Mutating a minibinder against a high potential iron-sulfur protein

The target is a high potential iron-sulfur protein family domain from Oceanospirillales.

Target sequence: MQSRRDFLKKTAIGASLIPLATVSLADDKVVSVDEPMAKNFGYILNAADAKGEEKYQAGQKCENCVLYVEGNKGCNLFQGRQVNPEGWCRAWALKPGTTL

Starting binder, 82 residues: AFNAKKMKKKLKKILKKLKRKKKKVAKKIDKLLKGAATTTTPDEIIDNLIELIIELIKDVAQDKDLQEYVKEISKLMEEILA

Modelled complex:
């Protein structure tokens, strides 16, 4: 028996009356270094490349940032969208109760 | 085009919710936005705002009771920077 879910993947989304499913897909998007928010907050994919930034100190990265969401590599600065755990941005702050 | 009035209104609403816990940063942002109409270019306003917002987010994120506001603040910044 063919699943109706396979048929609806490409066609049923056009209704737009239930944006939660569409929002869930958008919330799974990866943050681009080229988007305005990323550019202005200095988001980069590899923290080692941040050594020219005034506030950067070795060891700082998204993975140990207070804004980082465990389990899905999310960042609250970007509405929970995925960041590179080895990345960095100017809003970096140490997760409470931890040390570099 | 950058709309200082709309930005100021939305940002002021968020800062009011933060009350006295983040009052110092909120006053700096309010002063920046009040001064923006006279001598500062839009690009300078945005650069200075980013610095203050970074300070605010770092402070707010350390407070468990205020962490929900990080997403609200960053959502507003996405709208401003779009």
């Amino acid at each position: 028996m063919q699943s109706r879910r396979d048929f609806l993947k490409k066609t049923a989304i056009g209704a737009s009356l239930i944006p939660l499913a569409t929002v869930s897909l958008a919330d799974d998007k990866v943050v681009s270094v080229d988007e305005p928010m990323a550019k202005n907050f200095g988001y980069i994919l590899n923290a080692a490349d941040a050594k020219g930034e005034e506030k950067y100190q070795a060891g700082q990265k998204c993975e140990n940032c207070v804004l980082y969401v465990e389990g899905n590599k999310g960042c609250n600065l970007f509405q929970g969208r995925q960041v590179n755990p080895e990345g960095w941005c100017r809003a970096w702050a140490l997760k409470p109760g931890t040390t570099l | 085009a950058f709309n200082a009035k709309k930005m100021k209104k939305k940002l002021k609403k968020i800062l009011k919710k933060l009350k006295r816990k983040k009052k110092k940063v909120a006053k700096k942002i309010d002063k920046l936005l009040k001064g923006a109409a006279t001598t500062t270019t839009p690009d300078e306003i945005i650069d200075n705002l980013i610095e203050l917002i970074i300070e605010l987010i770092k402070d707010v994120a350390q407070d468990k009771d205020l962490q929900e506001y990080v997403k609200e603040i960053s959502k507003l910044m996405e709208e401003i920077l779009a």

All structures and effects described here come from computation, and none has been measured.

Does I50Q/K58R/Q62K favour binding over the starting design, our first baseline? It is predicted to make little difference, so the baseline stays. In the binder's third helix, I50 rests against target N40 and F41. Q50 keeps the F41 contact and hydrogen-bonds to the backbone of N40, which suggests this spot accepts a polar side chain. Binder positions 58 and 62 make no lasting contact before or after.

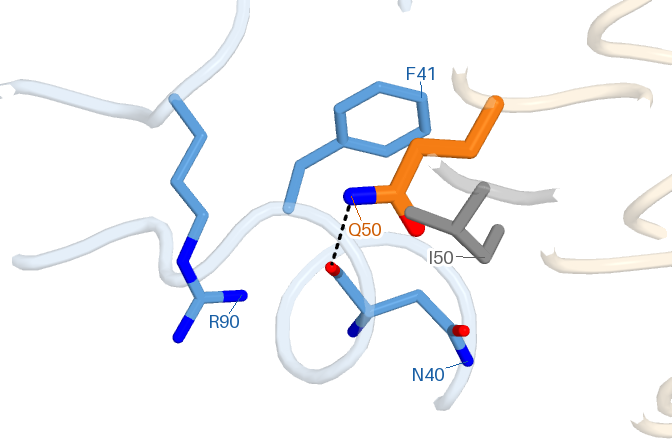
Binder mutation I50Q beside target N40, F41 and R90, with the old side chain gray, the new one orange and target residues blue. In every panel, a dashed line is a polar contact in that particular model; some don't hold up in repeat predictions, and the text doesn't count them.

Is I54A/S74R/K75Q worse at binding than the baseline? Yes, it is predicted to be far worse. Shrinking binder I54 gives up packing against target F41 and A91. In the fourth helix, R74 replaces a small serine and brings positive charge close to target R81, while Q75 loses touch with target Q79. The binder shifts, and its E78 loses a salt bridge to R81. Lost packing and charge repulsion are both plausible causes.

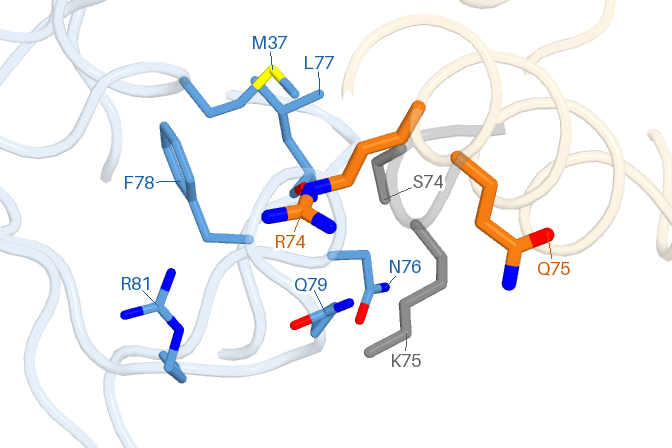
Binder mutations S74R/K75Q with target M37, N76, L77, F78, Q79 and R81.

What happens when the binder carries I57A/K75Q/M77L? Predicted binding improves, and this mutant becomes the baseline. Binder M77 touches target M37, whereas L77 reaches both M37 and F41, perhaps covering that hydrophobic patch better. A57 trades isoleucine's packing on target L67 for glancing contacts with V66, L67, A91 and A93. Q75 lies against target Q79, as the lysine does. No single mutation can claim the gain.

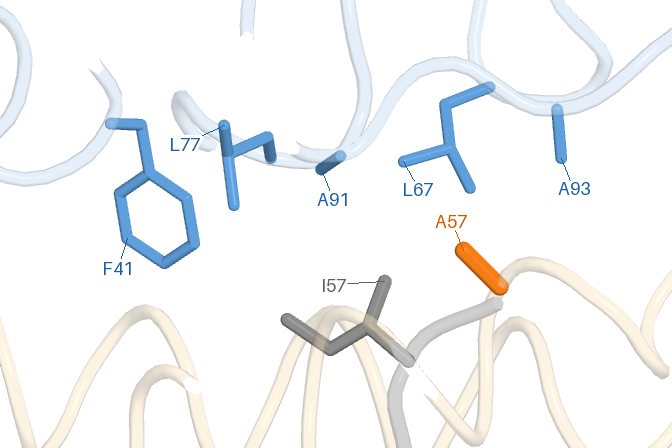
Binder mutation I57A with target F41, L67, L77, A91 and A93.

What verdict would you give I46Y/I53L/K71N? Unfavourable: modelled binding goes down. Binder Y46 gains a hydrogen bond to target N40, which isoleucine only grazes, and L53 still meets target F41. However, the shorter N71 loses lysine's packing against target N76, and binder V70 comes off target L67. The lost packing may outweigh the new bond.

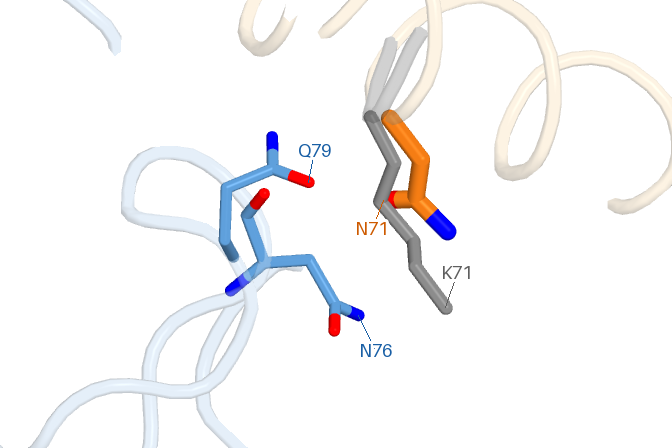
Binder mutation K71N with target N76 and Q79, the old binder laid onto the new pose.

Does M7V/Q67L/S74A retain less affinity than the baseline? No, predicted affinity is about the same, and the baseline is kept. Binder position 7 stays clear of the target, and the new leucine at 67 lies against target N76 as glutamine does. A74 preserves serine's contact with target L77, so the hydroxyl seems dispensable.

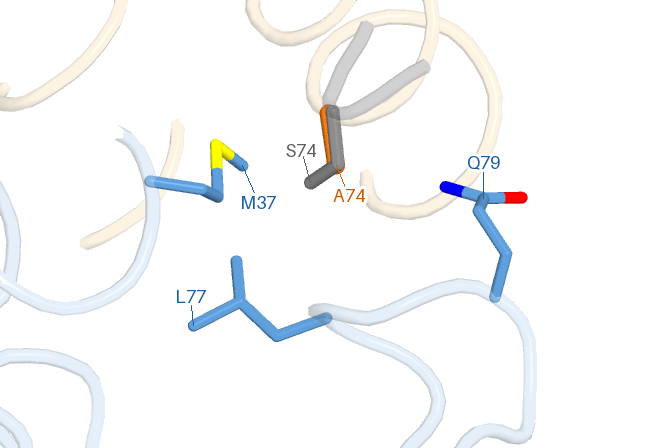
Binder mutation S74A with target M37, L77 and Q79.

Does I46T/V70A/L77E favour or disfavour binding? It is predicted to disfavour binding heavily. The binder can no longer be placed reliably, so there are no new contacts to read. In the baseline, its V70 meets target L67 and its L77 covers target M37 and F41, while I46 is marginal. Trimming one hydrophobic contact and putting a charge into another probably undermines the interface.

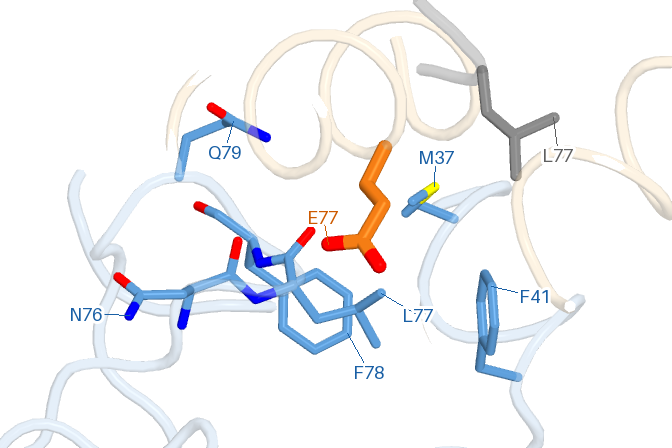
Binder mutation L77E, laid onto the earlier design's pose, with target M37, F41, N76, L77, F78 and Q79.

Is I50S/A57V/Q67E a worse binder than the baseline? No, it is predicted to be roughly equivalent, and it is not carried forward. Binder S50 hydrogen-bonds to target N40 while still touching F41, and V57 restores packing against target L67. E67 also reaches that leucine and hydrogen-bonds to target N76. These extra contacts bring no clear net benefit.

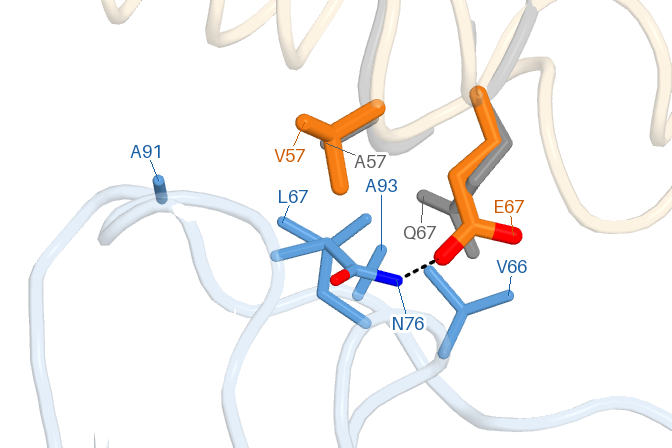
Binder mutations Q67E and A57V with target V66, L67, N76, A91 and A93.

What happens to binding with Q67E/V70D/L77R? It deteriorates sharply in the prediction, and no dependable arrangement of the complex emerges. Q67E appears in the tolerated mutant just above, so suspicion falls on binder positions 70 and 77. Both would now press charges against hydrophobic target residues: L67 for the aspartate, M37 and F41 for the arginine. Burying an unpaired charge is generally costly, whatever its sign.

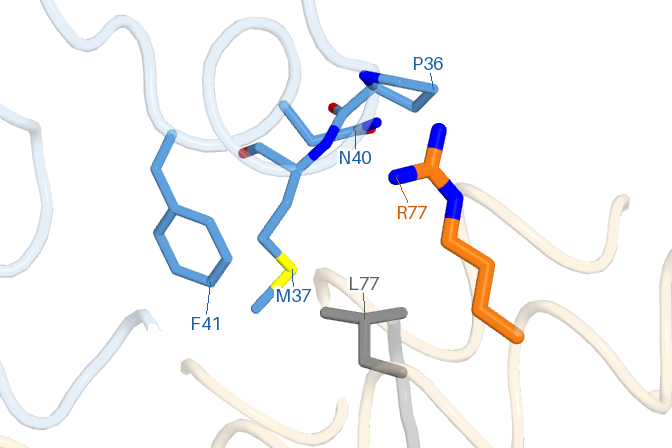
Binder mutation L77R, laid onto the earlier design's pose, with target P36, M37, N40 and F41.

How would you judge I50A/I54F/K58E? Unfavourable: binding is expected to fall. Binder A50 keeps target F41 but loses N40, and binder Q75 parts from target Q79. F54 meets the same target residues as isoleucine, R90 and A91, so its ring finds no new partner. Binder position 58 only brushes target A93 either way. The contacts do not single out a cause.

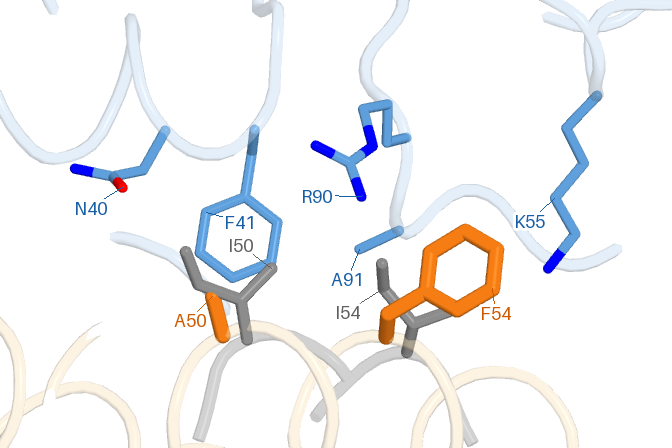
Binder mutations I54F and I50A with target N40, F41, K55, R90 and A91.

Does A1S/I50T/A82S retain less affinity than the baseline? No, it is predicted to hold more, and it becomes the new baseline. Binder T50 hydrogen-bonds to target N40 and keeps its contact with F41. Threonine's hydroxyl and methyl groups suit such a mixed surface. The two serines sit at the binder's ends, with no stable target contact, so T50 is the likeliest contributor. It is not tested alone, though, and S50 makes the same bond in a mutant that only ties.

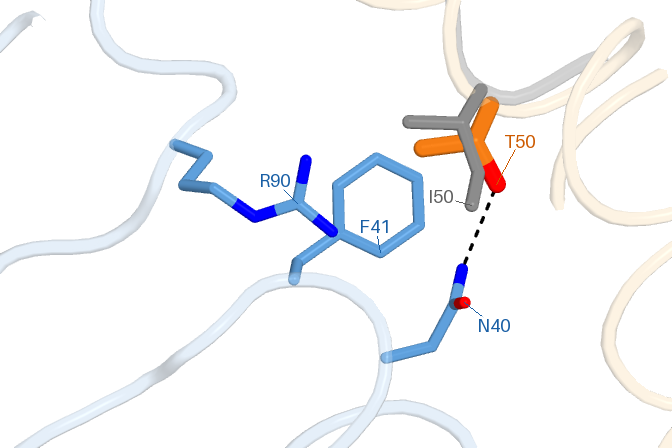
Binder mutation I50T with target N40, F41 and R90, the old binder laid onto the new pose.

Does A61L/K71G/E78S help or hinder binding? It is predicted to hinder it. Binder L61 touches target P96, just as alanine does. G71 keeps the backbone hydrogen bond to target Q79 but has no side chain to lay against N76, and glycine also tends to destabilise helices. S78 retains target M37 but forfeits the salt bridge to R81. Either loss could matter.

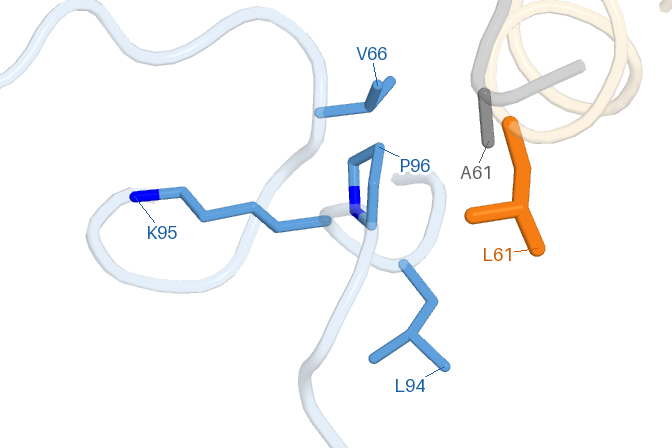
Binder mutation A61L with target V66, L94, K95 and P96.

Is A57E/L77F/L81W worse than the baseline? Yes, its predicted binding is much worse. Binder F77 still covers target M37 and F41, and E57 hydrogen-bonds to target N76. But W81 holds none of leucine's contacts with target P36, M37 and N40. The binder moves, breaking the bond between its T50 and target N40. Two aromatic rings a helical turn apart may be too bulky here.

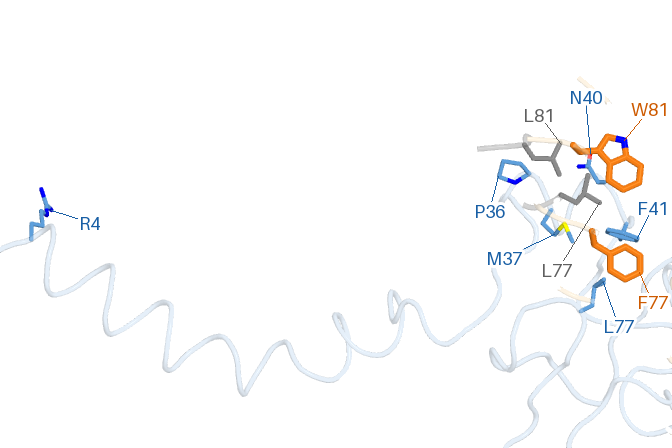
Binder mutations L77F/L81W with target R4, P36, M37, N40, F41 and L77.

What does I46K/A57E/E78Q do to binding? Computed binding deteriorates. All three new binder residues form hydrogen bonds with the target: K46 to the N40 backbone, E57 to N76 and Q78 to Q79. Yet the salt bridge to target R81 goes, binder I54 leaves target R90 and A91, and binder A61 leaves target P96. One possibility is that the larger, charged residue at 57 holds the third helix away.

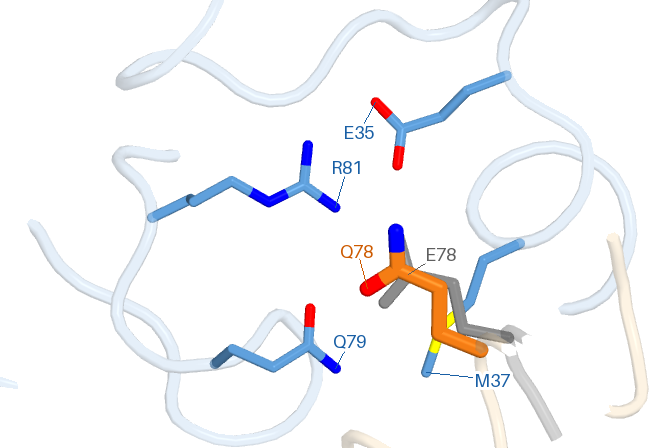
Binder mutation E78Q with target E35, M37, Q79 and R81.

What is your verdict on T50D/A57I/E78L? Unfavourable: predicted binding drops. Binder D50 keeps the hydrogen bond to target N40 but loses F41, a poor partner for a carboxylate. I57 packs against target L67, and L78 lies on target M37 and Q79 but cannot pair with R81. The binder also shifts, losing the backbone bond from its K71 to Q79, so the blame is hard to assign.

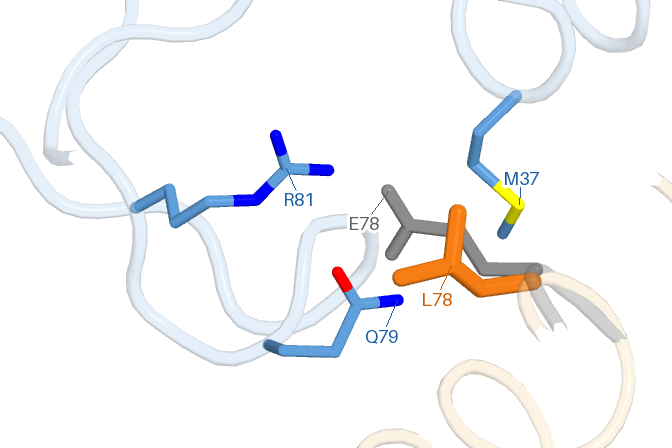
Binder mutation E78L with target M37, Q79 and R81, the old binder laid onto the new pose.

Does I53A/K71E/I80S lose affinity relative to the baseline? No, modelled affinity is about level, and the baseline stands. Binder A53 still touches target F41, now joined by binder I54, and position 80 stays out of the interface. E71 keeps both the packing against target N76 and the backbone bond to Q79. Since asparagine and glycine lose that packing, length seems to matter more than charge here.

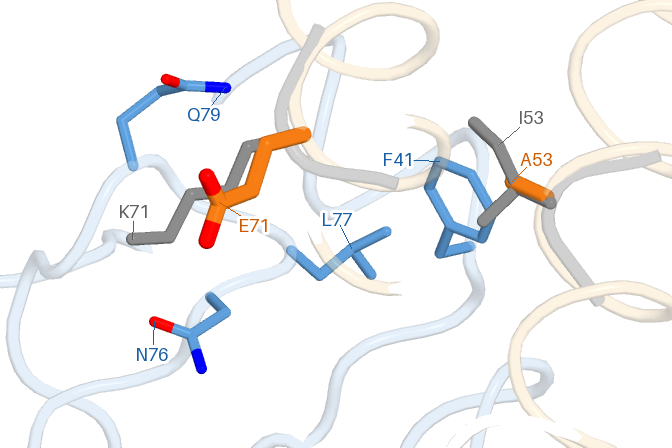
Binder mutations K71E and I53A with target F41, N76, L77 and Q79.

Does K58R/S74T/L81K favour or disfavour binding? The prediction is that it disfavours binding. Binder R58, like the lysine, sits near the positive target K55, and T74 keeps contact with target L77. K81 still reaches target P36 and N40 but loses M37, while binder E78 loses its salt bridge to target R81. A charge probably serves less well than leucine beside the methionine.

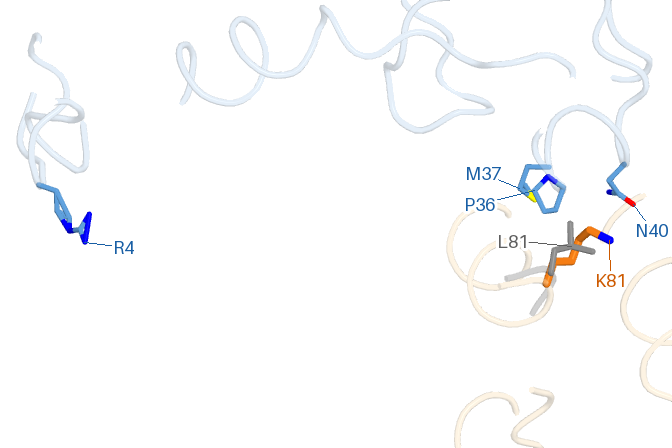
Binder mutation L81K with target R4, P36, M37 and N40.

Is L77I/E78D/L81I worse at binding than the baseline? No, it is expected to bind about equally, so the baseline remains. The two binder isoleucines preserve the leucines' contacts across target P36, M37, N40 and F41. The shorter D78 loses the salt bridge to target R81, but also escapes the nearby negative charge of target E35, and binder S74 gains hydrogen bonds to target Q79 and the L77 backbone. The salt bridge therefore seems replaceable.

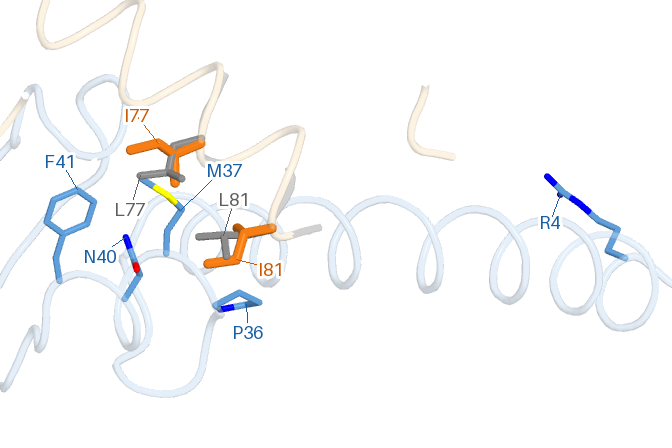
Binder mutations L81I and L77I with target R4, P36, M37, N40 and F41.

What happens with T50S/Q67M/L77M? Predicted binding stays roughly level, and the baseline is unchanged. Binder S50 keeps threonine's contacts with target N40 and F41, and M77 here spans both target M37 and F41. Binder M67 adds contact with target L67 as binder V70 loses it, so one may stand in for the other.

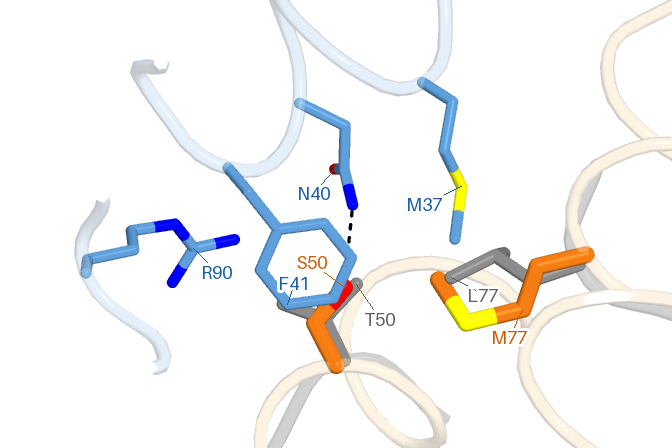
Binder mutations T50S and L77M with target M37, N40, F41 and R90.

The best design overall is thus the starting binder with I57A/K75Q/M77L and A1S/I50T/A82S. It is predicted to bind better than the start, through a confidently modelled interface.

Final sequence: SFNAKKMKKKLKKILKKLKRKKKKVAKKIDKLLKGAATTTTPDEIIDNLTELIIELAKDVAQDKDLQEYVKEISQLLEEILS

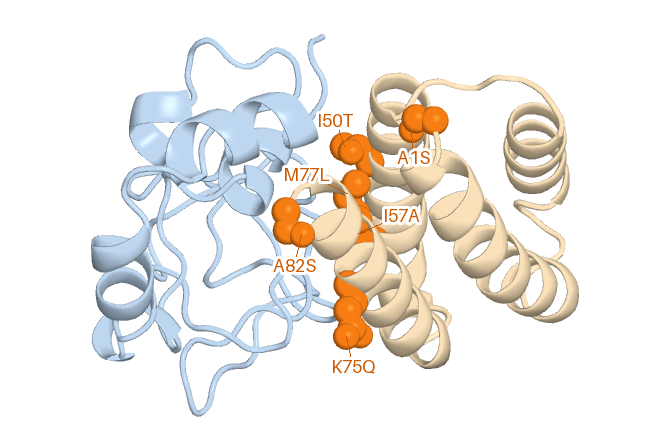
The whole final complex, with the target pale blue, the binder pale orange and side chains that differ from the start as orange spheres.

What does this target want from a binder? The predictions favour medium-sized hydrophobic side chains over target P36, M37 and F41: leucine, isoleucine or methionine at binder position 77, and leucine or isoleucine at 81. They also favour keeping binder V70 against target L67, and binder I54 against target R90 and A91.

Elsewhere on the binder, they favour threonine at 50, with serine tolerated, to bond with target N40 while touching F41. Position 57 suits alanine or valine, and 74 suits serine or alanine. A long side chain at 71 reaches target N76, and an acidic one at 78 fares best, though its salt bridge to target R81 is not essential.

Because the mutations come in groups, the warnings are inferences. The predictions argue against charges at binder positions 50, 57, 70, 74, 77 and 81, against aromatic bulk at 54, 77 and 81, and against trading packing for extra hydrogen bonds.